Biochemist: The target is CRISPR-associated endoribonuclease Cas2, from bacteria, with the sequence MPRSEHAFSGYKVVWLFAMFDLPVDDRAAKRNYVRFRNLLLDNGFSQMQYSVYARCCDSEQTADAHRDKIVRKLPRDGHVRLLMVTDRQFGKMEVYHGKTRAAPEPQPQQLQLF
The starting binder is a 64-residue minibinder: DELMDRLARALDDLERGPDDEEIFHTFMDLLMEFVERNAGSDEGGEEYSRILARFLALMAEMMQ

Predicted complex (target, then binder):
């Protein structure tokens, strides 16, 4: 079958998953949800399940570029998890609470209050 | 160890029912937990890599 190369025949393929839990309890929240979903779709992501979107990238550099676009337009509220994986190892995951990254490194919370 | 066994079992379930939302989310939650626990490490080893390769092959098939 000609799908062997598409089925992870090499280390060039990197998968980027975006999994989100966004508020939808009022009209503004629902609009933010739709806006973020559309951002993912416009950037080539496909819906895998409810609030789980994925994109297959042909390099880590391409995956990083799409990750950066998503991070620049994160919704103000809710949680977004970005998972980057290959067919080997060294998965990389980032968790954002609104626009703030929940990384092991301390984040300047004073700047968050601006 | 226990997390790896649950991950492998969840993948077996997912391969049998890839459209099942509950199974999919269960696998994704376990995968995310494993990645989080092993941040900055490659302790997953070859078994983890094989599980991931199987998962990603399934994802590629689903996207076609």
């Amino acid at each position: 079958m000609p799908r062997s190369e598409h089925a992870f025949s090499g280390y060039k393929v990197v998968w980027l998953f975006a999994m989100f839990d966004l508020p939808v309890d009022d009209r503004a929240a629902k609009r933010n949800y739709v806006r973020f979903r559309n951002l993912l779709l416009d950037n080539g992501f496909s819906q895998m399940q409810y609030s789980v979107y994925a994109r297959c990238c042909d390099s880590e550099q391409t995956a990083d570029a799409h990750r950066d676009k998503i991070v620049r337009k994160l919704p103000r509220d809710g949680h977004v998890r970005l998972l980057m994986v290959t067919d080997r190892q060294f998965g990389k995951m980032e968790v954002y609470h609104g626009k703030t990254r929940a990384a092991p490194e301390p984040q300047p919370q004073q700047l968050q209050l601006f | 160890d226990e997390l790896m066994d649950r991950l492998a079992r969840a993948l077996d379930d997912l391969e049998r029912g890839p459209d099942d939302e509950e199974i999919f989310h269960t696998f994704m939650d376990l995968l995310m937990e494993f990645v989080e626990r092993n941040a900055g490490s490659d302790e997953g080893g070859e078994e983890y890599s094989r599980i991931l390769a199987r998962f990603l092959a399934l994802m590629a098939e689903m996207m076609q």
Each effect we discuss comes from an interface score given by a structure prediction model, so structures and outcomes alike are computed, not measured. Step one joins two swaps, F24M+S49L. F24, on the binder's helix 2, packs against target residues M48, Q49 and V52. S49, on helix 3, packs on the target's R88 and hydrogen-bonds to its backbone. Is F24M+S49L deleterious to binding of the target?

Structural biologist: Yes, deleterious, and the predicted loss is large. The model no longer places either new side chain with confidence. M24 gives up an aromatic ring and L49 gives up a polar group, and either could matter. Made together, they can't be told apart. The starting design remains the current lead.

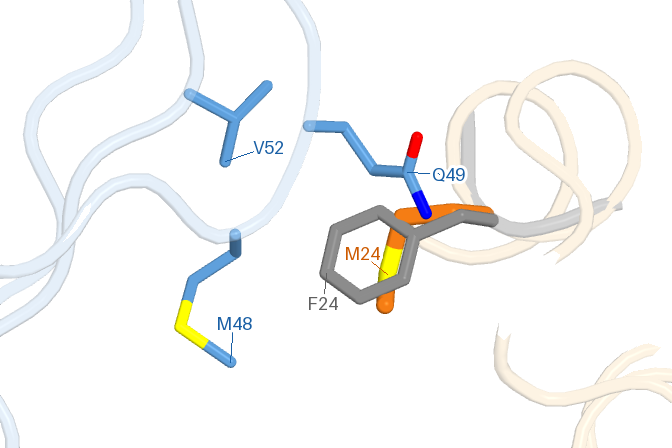
F24M, with the variant laid onto the earlier design's pose, near target residues M48, Q49 and V52; the old side chain is gray, the new one orange and the target blue. In every panel, a dashed line is a polar contact in that particular model; a bond that most other predictions lack is treated as absent in the text.

Biochemist: Next is S49K alone, at the same serine beside the target's R88. Could S49K cost the binder some of its grip on the target?

Structural biologist: Yes, the grip is predicted to loosen, again by a wide margin, and K49 has no trustworthy placement. Lysine brings a positive charge close to the positive charge of R88, which is probably unwelcome. Lysine and leucine are also both much bulkier than serine, so size may count in both steps. The current lead is unchanged.

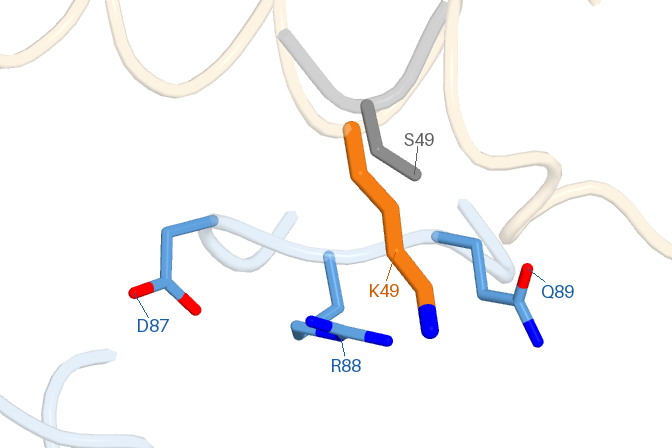
S49K, with the variant laid onto the earlier design's pose, near target residues D87, R88 and Q89.

Biochemist: Now D19F. D19 sits in the loop before helix 2 and makes only a marginal contact with the target's Q49. Can you tell me whether D19F improves or worsens binding to the target?

Structural biologist: It worsens it, with a large predicted drop. The model can't settle on a position for F19. So slight a contact doesn't explain so big a loss. Phenylalanine replaces a small, charged side chain with a large, greasy one, but that is only a description of the change. The swap is dropped.

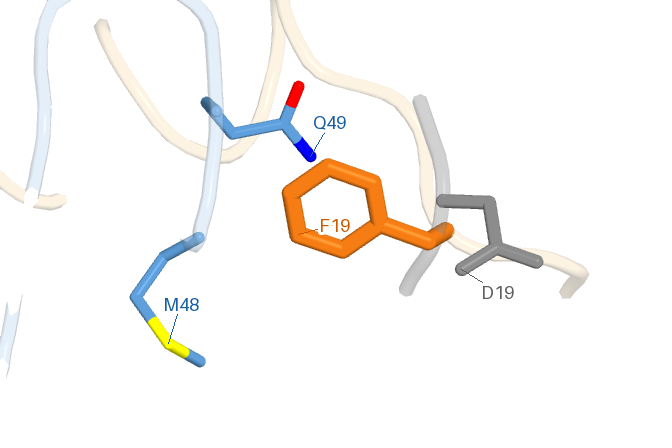
D19F, with the variant laid onto the earlier design's pose, near target residues M48 and Q49.

Biochemist: The next step is M59Y. M59, on helix 3, packs against W15, F17 and M48 of the target. Rate M59Y as positive, negative, or null for affinity.

Structural biologist: Negative, most likely, and strongly so in the prediction. Y59 has no reliable pose. Tyrosine is bulkier and more rigid than methionine and carries a polar hydroxyl, which probably suits this largely nonpolar spot poorly. The starting design is still the current lead.

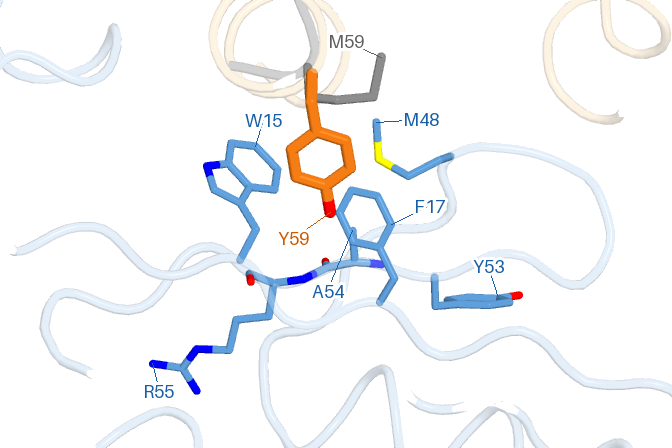
M59Y, with the variant laid onto the earlier design's pose, near target residues including W15, F17 and M48.

Biochemist: Then G44P, in the loop between helices 2 and 3. G44 has no steady contact with the target. Does G44P make this binder a weaker binder of the target?

Structural biologist: No, a stronger one, by a plain margin in the prediction. P44 now packs on the target's Q89 and F90. Elsewhere, the binder's D29 forms a salt bridge with R81, V35 reaches K92 and M63 reaches A54. Proline offers nonpolar surface that glycine lacks, which likely helps beside F90. G44P is carried forward, and this design becomes the current lead.

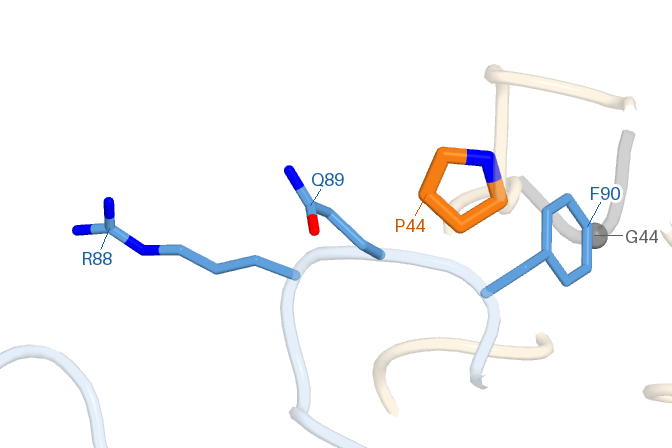
G44P, with the old binder laid onto the new pose, near target residues R88, Q89 and F90.

Biochemist: On that lead come two swaps, L11I+E21Q. L11, on helix 1, has no steady target contact. E21, on helix 2, packs on the target's Q49 and Y50. Is L11I+E21Q deleterious to binding?

Structural biologist: No; the pair is predicted to be advantageous, again plainly. I11 still touches nothing steadily, and Q21 keeps both of its partners. Around them, H25 gains M19, M28 gains V52 and M32 gains L83, while V35 loses K92 and L52 loses T86. The direct contacts don't show which swap helps, so neither gets the credit. Both are kept, and the current lead now carries G44P, L11I and E21Q.

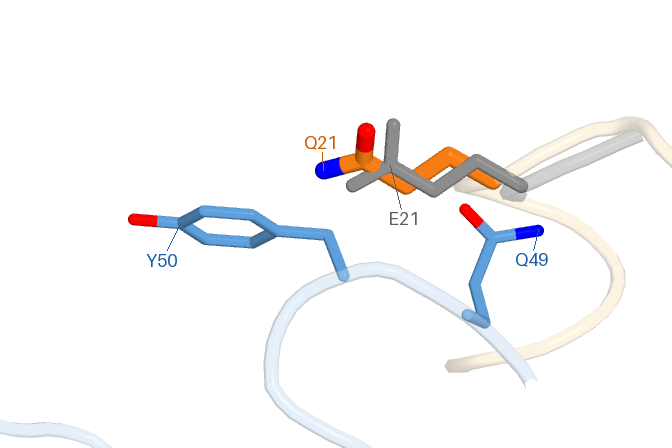
E21Q near target residues Q49 and Y50.

Biochemist: Next, Y48A. Y48, at the start of helix 3, packs on the target's F90. Could Y48A cost the binder some of its grip?

Structural biologist: Yes, the grip is expected to loosen, plainly though not drastically. A48 has no steady target contact. M28 also loses V52, V35 loses G91 and N38 loses F90, while M62 picks up M48. The likely reason is the missing aromatic ring, which had given F90 a broad nonpolar partner. Y48 stays in the current lead.

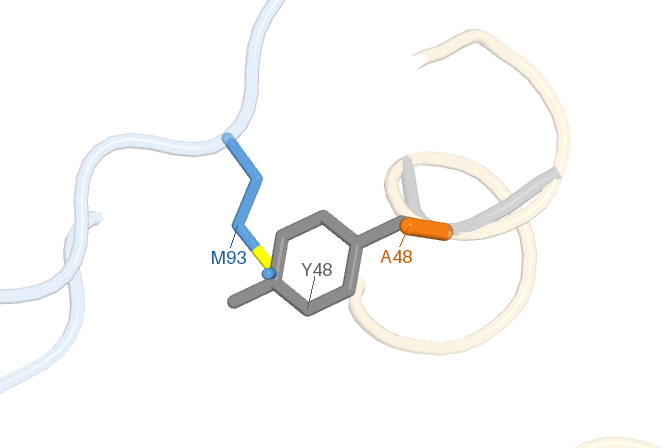
Y48A, with the old binder laid onto the new pose, near target residue M93.

Biochemist: Now D19H+D29N. D19 makes that marginal contact with Q49, and D29, on helix 2, holds the salt bridge with the target's R81. Can you tell me whether D19H+D29N improves or worsens binding to the target?

Structural biologist: It worsens it, by a wide predicted margin. The whole pose shifts. H19 still only grazes Q49, while N29 loses R81 and merely brushes M19. Q21 lets go of Q49 and Y50, and M28 of V52. Losing the negative charge opposite R81 is a plausible cause, but two swaps were made at once. The current lead stands.

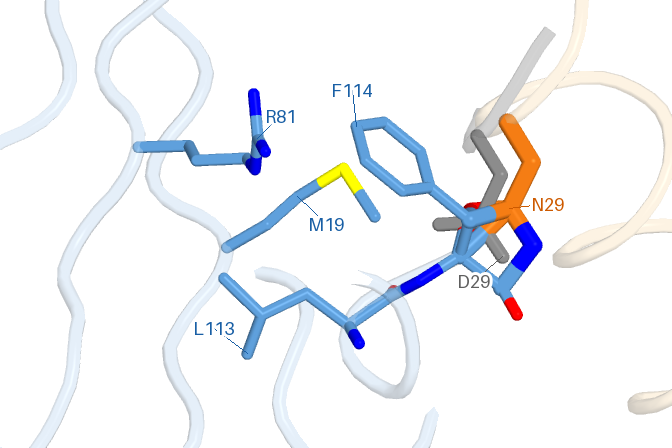
D29N near target residues including M19 and R81.

Biochemist: Here is D29N on its own, at the same salt bridge with R81. Rate D29N as positive, negative, or null for affinity.

Structural biologist: Negative, most likely, with a large predicted loss. N29 does keep a hydrogen bond to R81, but the pose shifts, M28 loses V52 and M63 loses A54. Asparagine is nearly the same size as aspartate but has no charge, so the charge itself probably matters here. D29 is retained.

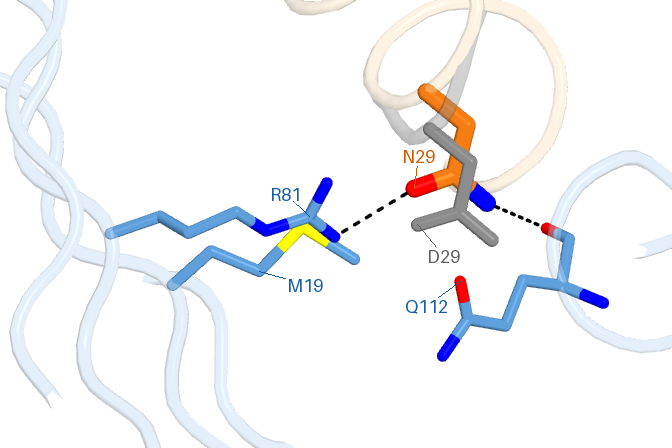
D29N near target residues M19, R81 and Q112.

Biochemist: And D19H on its own, where D19 only grazes Q49? Does D19H make this binder a weaker binder of the target?

Structural biologist: Yes, weaker, and the predicted drop is large. Yet the backbone of H19 gains a hydrogen bond to Q49, and the only listed loss is M28's contact with V52. The contacts don't account for a fall of this size. The current lead keeps D19.

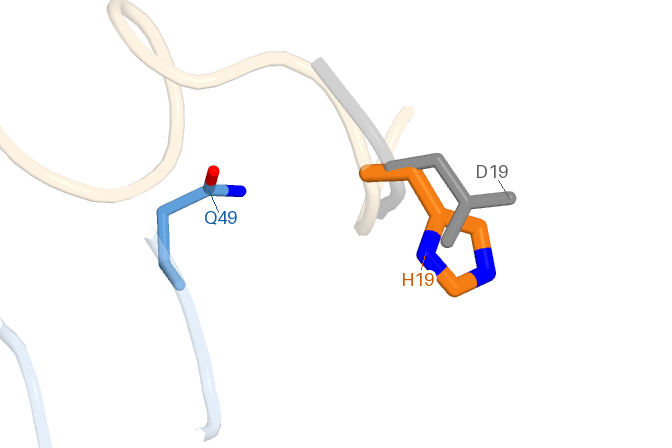
D19H near target residue Q49.

Biochemist: The next step is D29N+A60R. D29 pairs with R81, and A60, on helix 3, packs on the target's W15. Is D29N+A60R deleterious to binding of the target?

Structural biologist: Yes, deleterious, with another large modelled loss. N29 again swaps the salt bridge for a hydrogen bond to R81, and R60 hardly meets W15. M28 loses V52 and L56 loses V85. D29N alone already gives a large loss, so the missing charge probably contributes; this step can't say what A60R adds. Neither swap is kept.

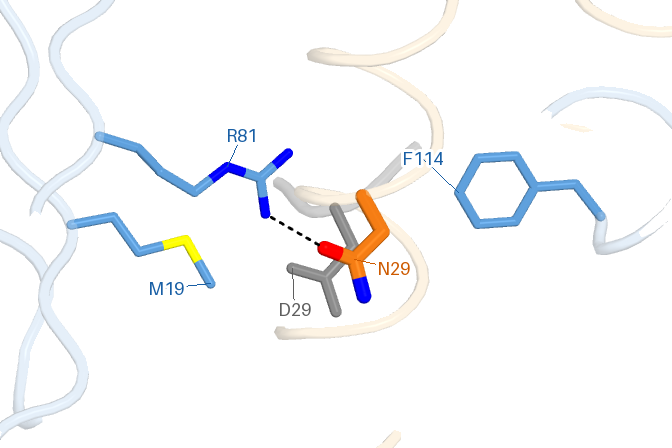
D29N near target residues M19, R81 and F114.

Biochemist: Now N38V, near the end of helix 2. N38 packs on the target's F90. Could N38V cost the binder some of its grip?

Structural biologist: Yes, the grip is predicted to loosen greatly, and V38 can't be placed with confidence. Valine is nonpolar, so a contact with F90 alone would not foretell this. The lost polar amide may matter, but the contacts don't show how. N38 remains.

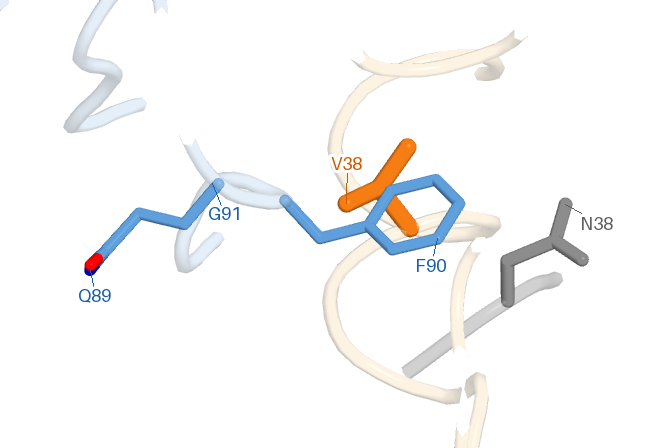
N38V, with the variant laid onto the earlier design's pose, near target residues Q89, F90 and G91.

Biochemist: Next is A60R by itself, at the alanine on W15. Can you tell me whether A60R improves or worsens binding to the target?

Structural biologist: Neither; it looks neutral in the prediction. R60 still packs on W15, M62 gains M48 and L56 loses V85. The long nonpolar stretch of arginine can probably stand in for alanine against the tryptophan. With no gain, A60R isn't carried forward. It also suggests that D29N accounts for most of the loss when the two are paired.

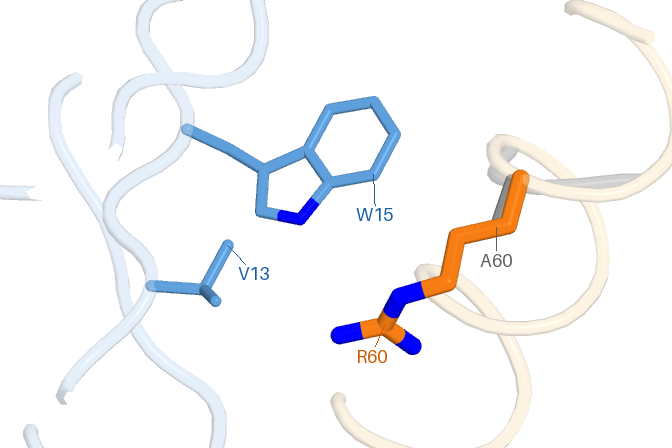
A60R near target residues V13 and W15.

Biochemist: Then P18A, in the loop ahead of helix 2, where P18 makes only a faint contact with Q49. Rate P18A as positive, negative, or null for affinity.

Structural biologist: Negative, most likely, and by a wide predicted margin. A18 has no dependable pose. The contacts leave this unexplained. Proline is more rigid than alanine, so the loop's shape may be involved, but that is a tentative inference. P18 stays.

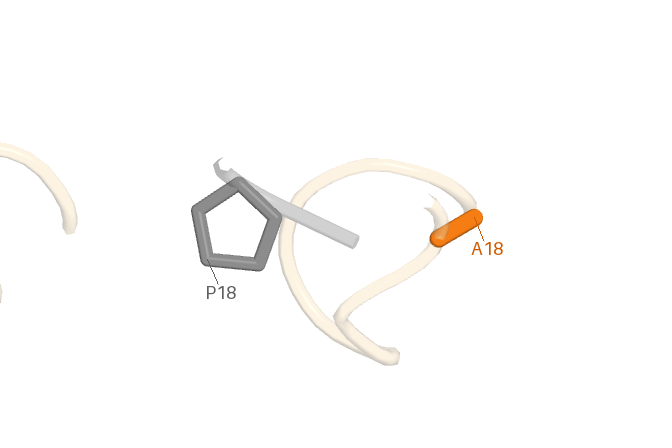
P18A, with the variant laid onto the earlier design's pose and no target residue close enough to be drawn.

Biochemist: Back to position 59 with M59P, where the methionine packs on W15, F17 and M48. Does M59P make this binder a weaker binder of the target?

Structural biologist: Yes, much weaker in the prediction, with P59 left unplaced. Proline fits badly inside a helix, and it also lacks methionine's long, flexible side chain. Either could upset the contacts there. The current lead is unchanged.

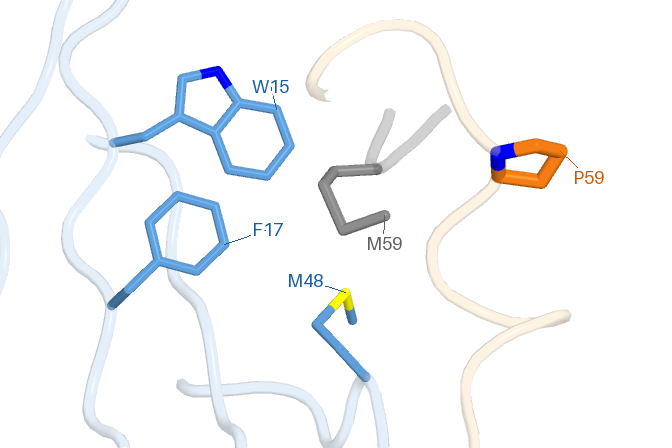
M59P, with the variant laid onto the earlier design's pose, near target residues W15, F17 and M48.

Biochemist: One turn further along helix 3 is M63, which packs on W15, M48, A54 and R55 of the target. Is M63S deleterious to binding?

Structural biologist: Yes, deleterious, with a large predicted loss and no confident position for S63. Serine is short and polar, so it probably can't fill the nonpolar space that methionine occupies. M63 is kept.

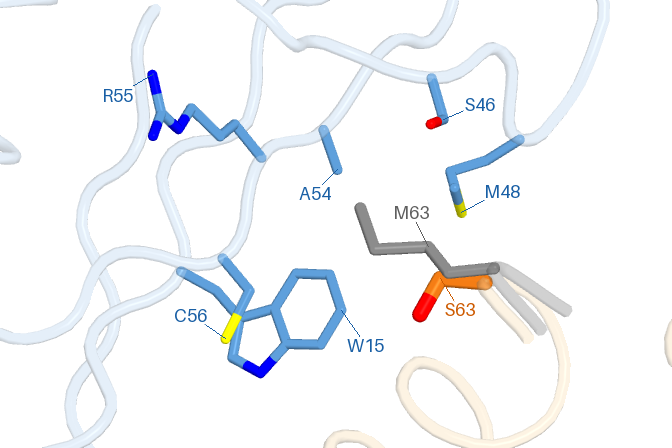
M63S near target residues including W15, M48, A54 and R55.

Biochemist: Now F34W+E36Q, both on helix 2. F34 packs on the target's F90, and E36 packs on M93. Could F34W+E36Q cost the binder some of its grip on the target?

Structural biologist: Yes, the grip is expected to loosen severely, and neither new residue is placed reliably. Tryptophan is larger than phenylalanine, and glutamine lacks glutamate's charge. Either change could be at fault, and no step separates them. Both are dropped.

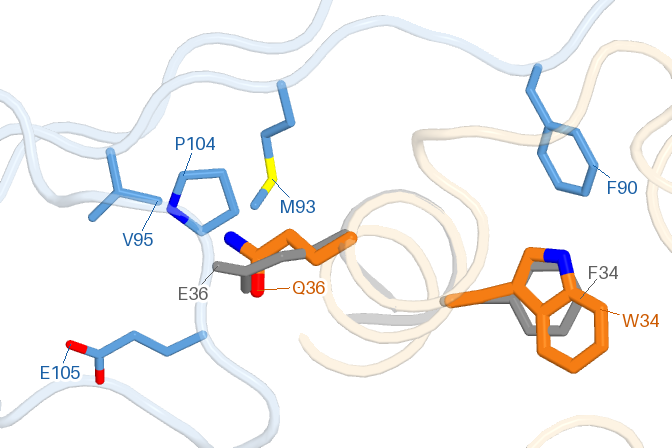
F34W and E36Q, with the variant laid onto the earlier design's pose, near target residues including F90 and M93.

Biochemist: Next, D19Y+M59Y. D19 barely meets Q49, while M59 packs on W15, F17 and M48. Can you tell me whether D19Y+M59Y improves or worsens binding to the target?

Structural biologist: It worsens it, again by a large predicted margin, with both tyrosines unplaced. M59Y alone is predicted to be very harmful in the starting design, so tyrosine's poor fit at 59 probably contributes. The share due to D19Y is unknown. The current lead holds.

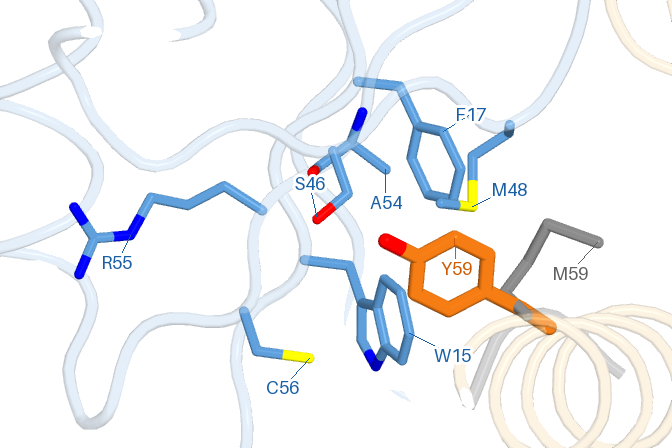
M59Y, with the variant laid onto the earlier design's pose, near target residues including W15, F17 and M48.

Biochemist: Now L31A, on helix 2. L31 packs on the target's L83. Rate L31A as positive, negative, or null for affinity.

Structural biologist: Negative, most likely, and the predicted loss is large. A31 leaves L83 and touches F90 instead. Some contacts appear: P18's backbone hydrogen-bonds to Q49, Q21 hydrogen-bonds to the backbone of Y50, and M28 meets F90. Others go: Q21 with Q49, F24 with M48, and H25 with M19. Alanine is probably too small to cover L83. L31 stays.

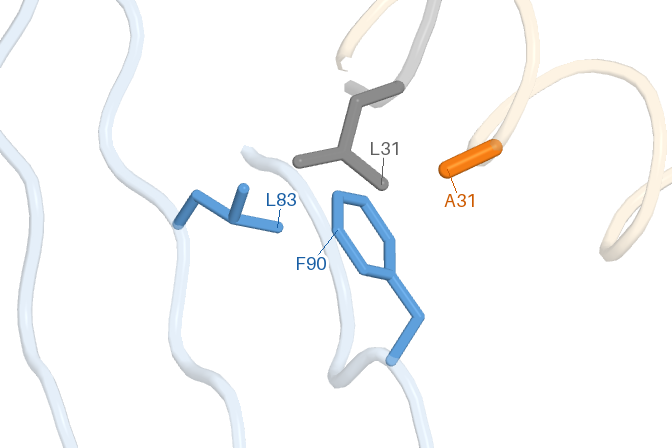
L31A near target residues L83 and F90.

Biochemist: So which design comes out on top?

Structural biologist: The one carrying G44P, L11I and E21Q, which is predicted to bind far better than the start. Its sequence is DELMDRLARAIDDLERGPDDQEIFHTFMDLLMEFVERNAGSDEPGEEYSRILARFLALMAEMMQ

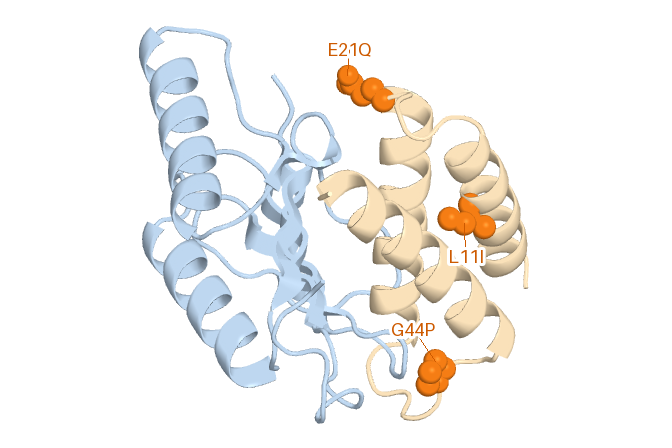
The whole final complex, with the target pale blue, the binder pale orange and the side chains that differ from the start shown as orange spheres.

Biochemist: What does this target want from a binder, then?

Structural biologist: The predictions favor two helices laying nonpolar side chains over a greasy patch. On helix 2, F24, M28, L31, M32 and V35 cover M19, M48, V52 and L83 and their neighbors. On helix 3, L52, F55, L56, M59 and M63 cover W15, F17, M48 and V85. Among the positions tested singly, L31 and M63 want their full nonpolar bulk, and M59 accepts neither tyrosine nor proline. A60 is more forgiving, since arginine does as well there.

Biochemist: And outside that patch?

Structural biologist: R81 wants a true negative charge, as D29 supplies; a neutral hydrogen-bonding stand-in falls well short. F90 favors Y48's ring and the proline at 44, and N38 should not become valine. Near R88, keep S49 small and avoid lysine. P18 and D19 are best left alone, though their contacts don't explain why.

Biochemist: Where does doubt remain?

Structural biologist: Wherever swaps came together. The benefit of L11I+E21Q can't be divided, nor can the harm of F34W+E36Q, and F24M was tried only alongside S49L. D19H also shows that an added hydrogen bond need not mean a better predicted binder.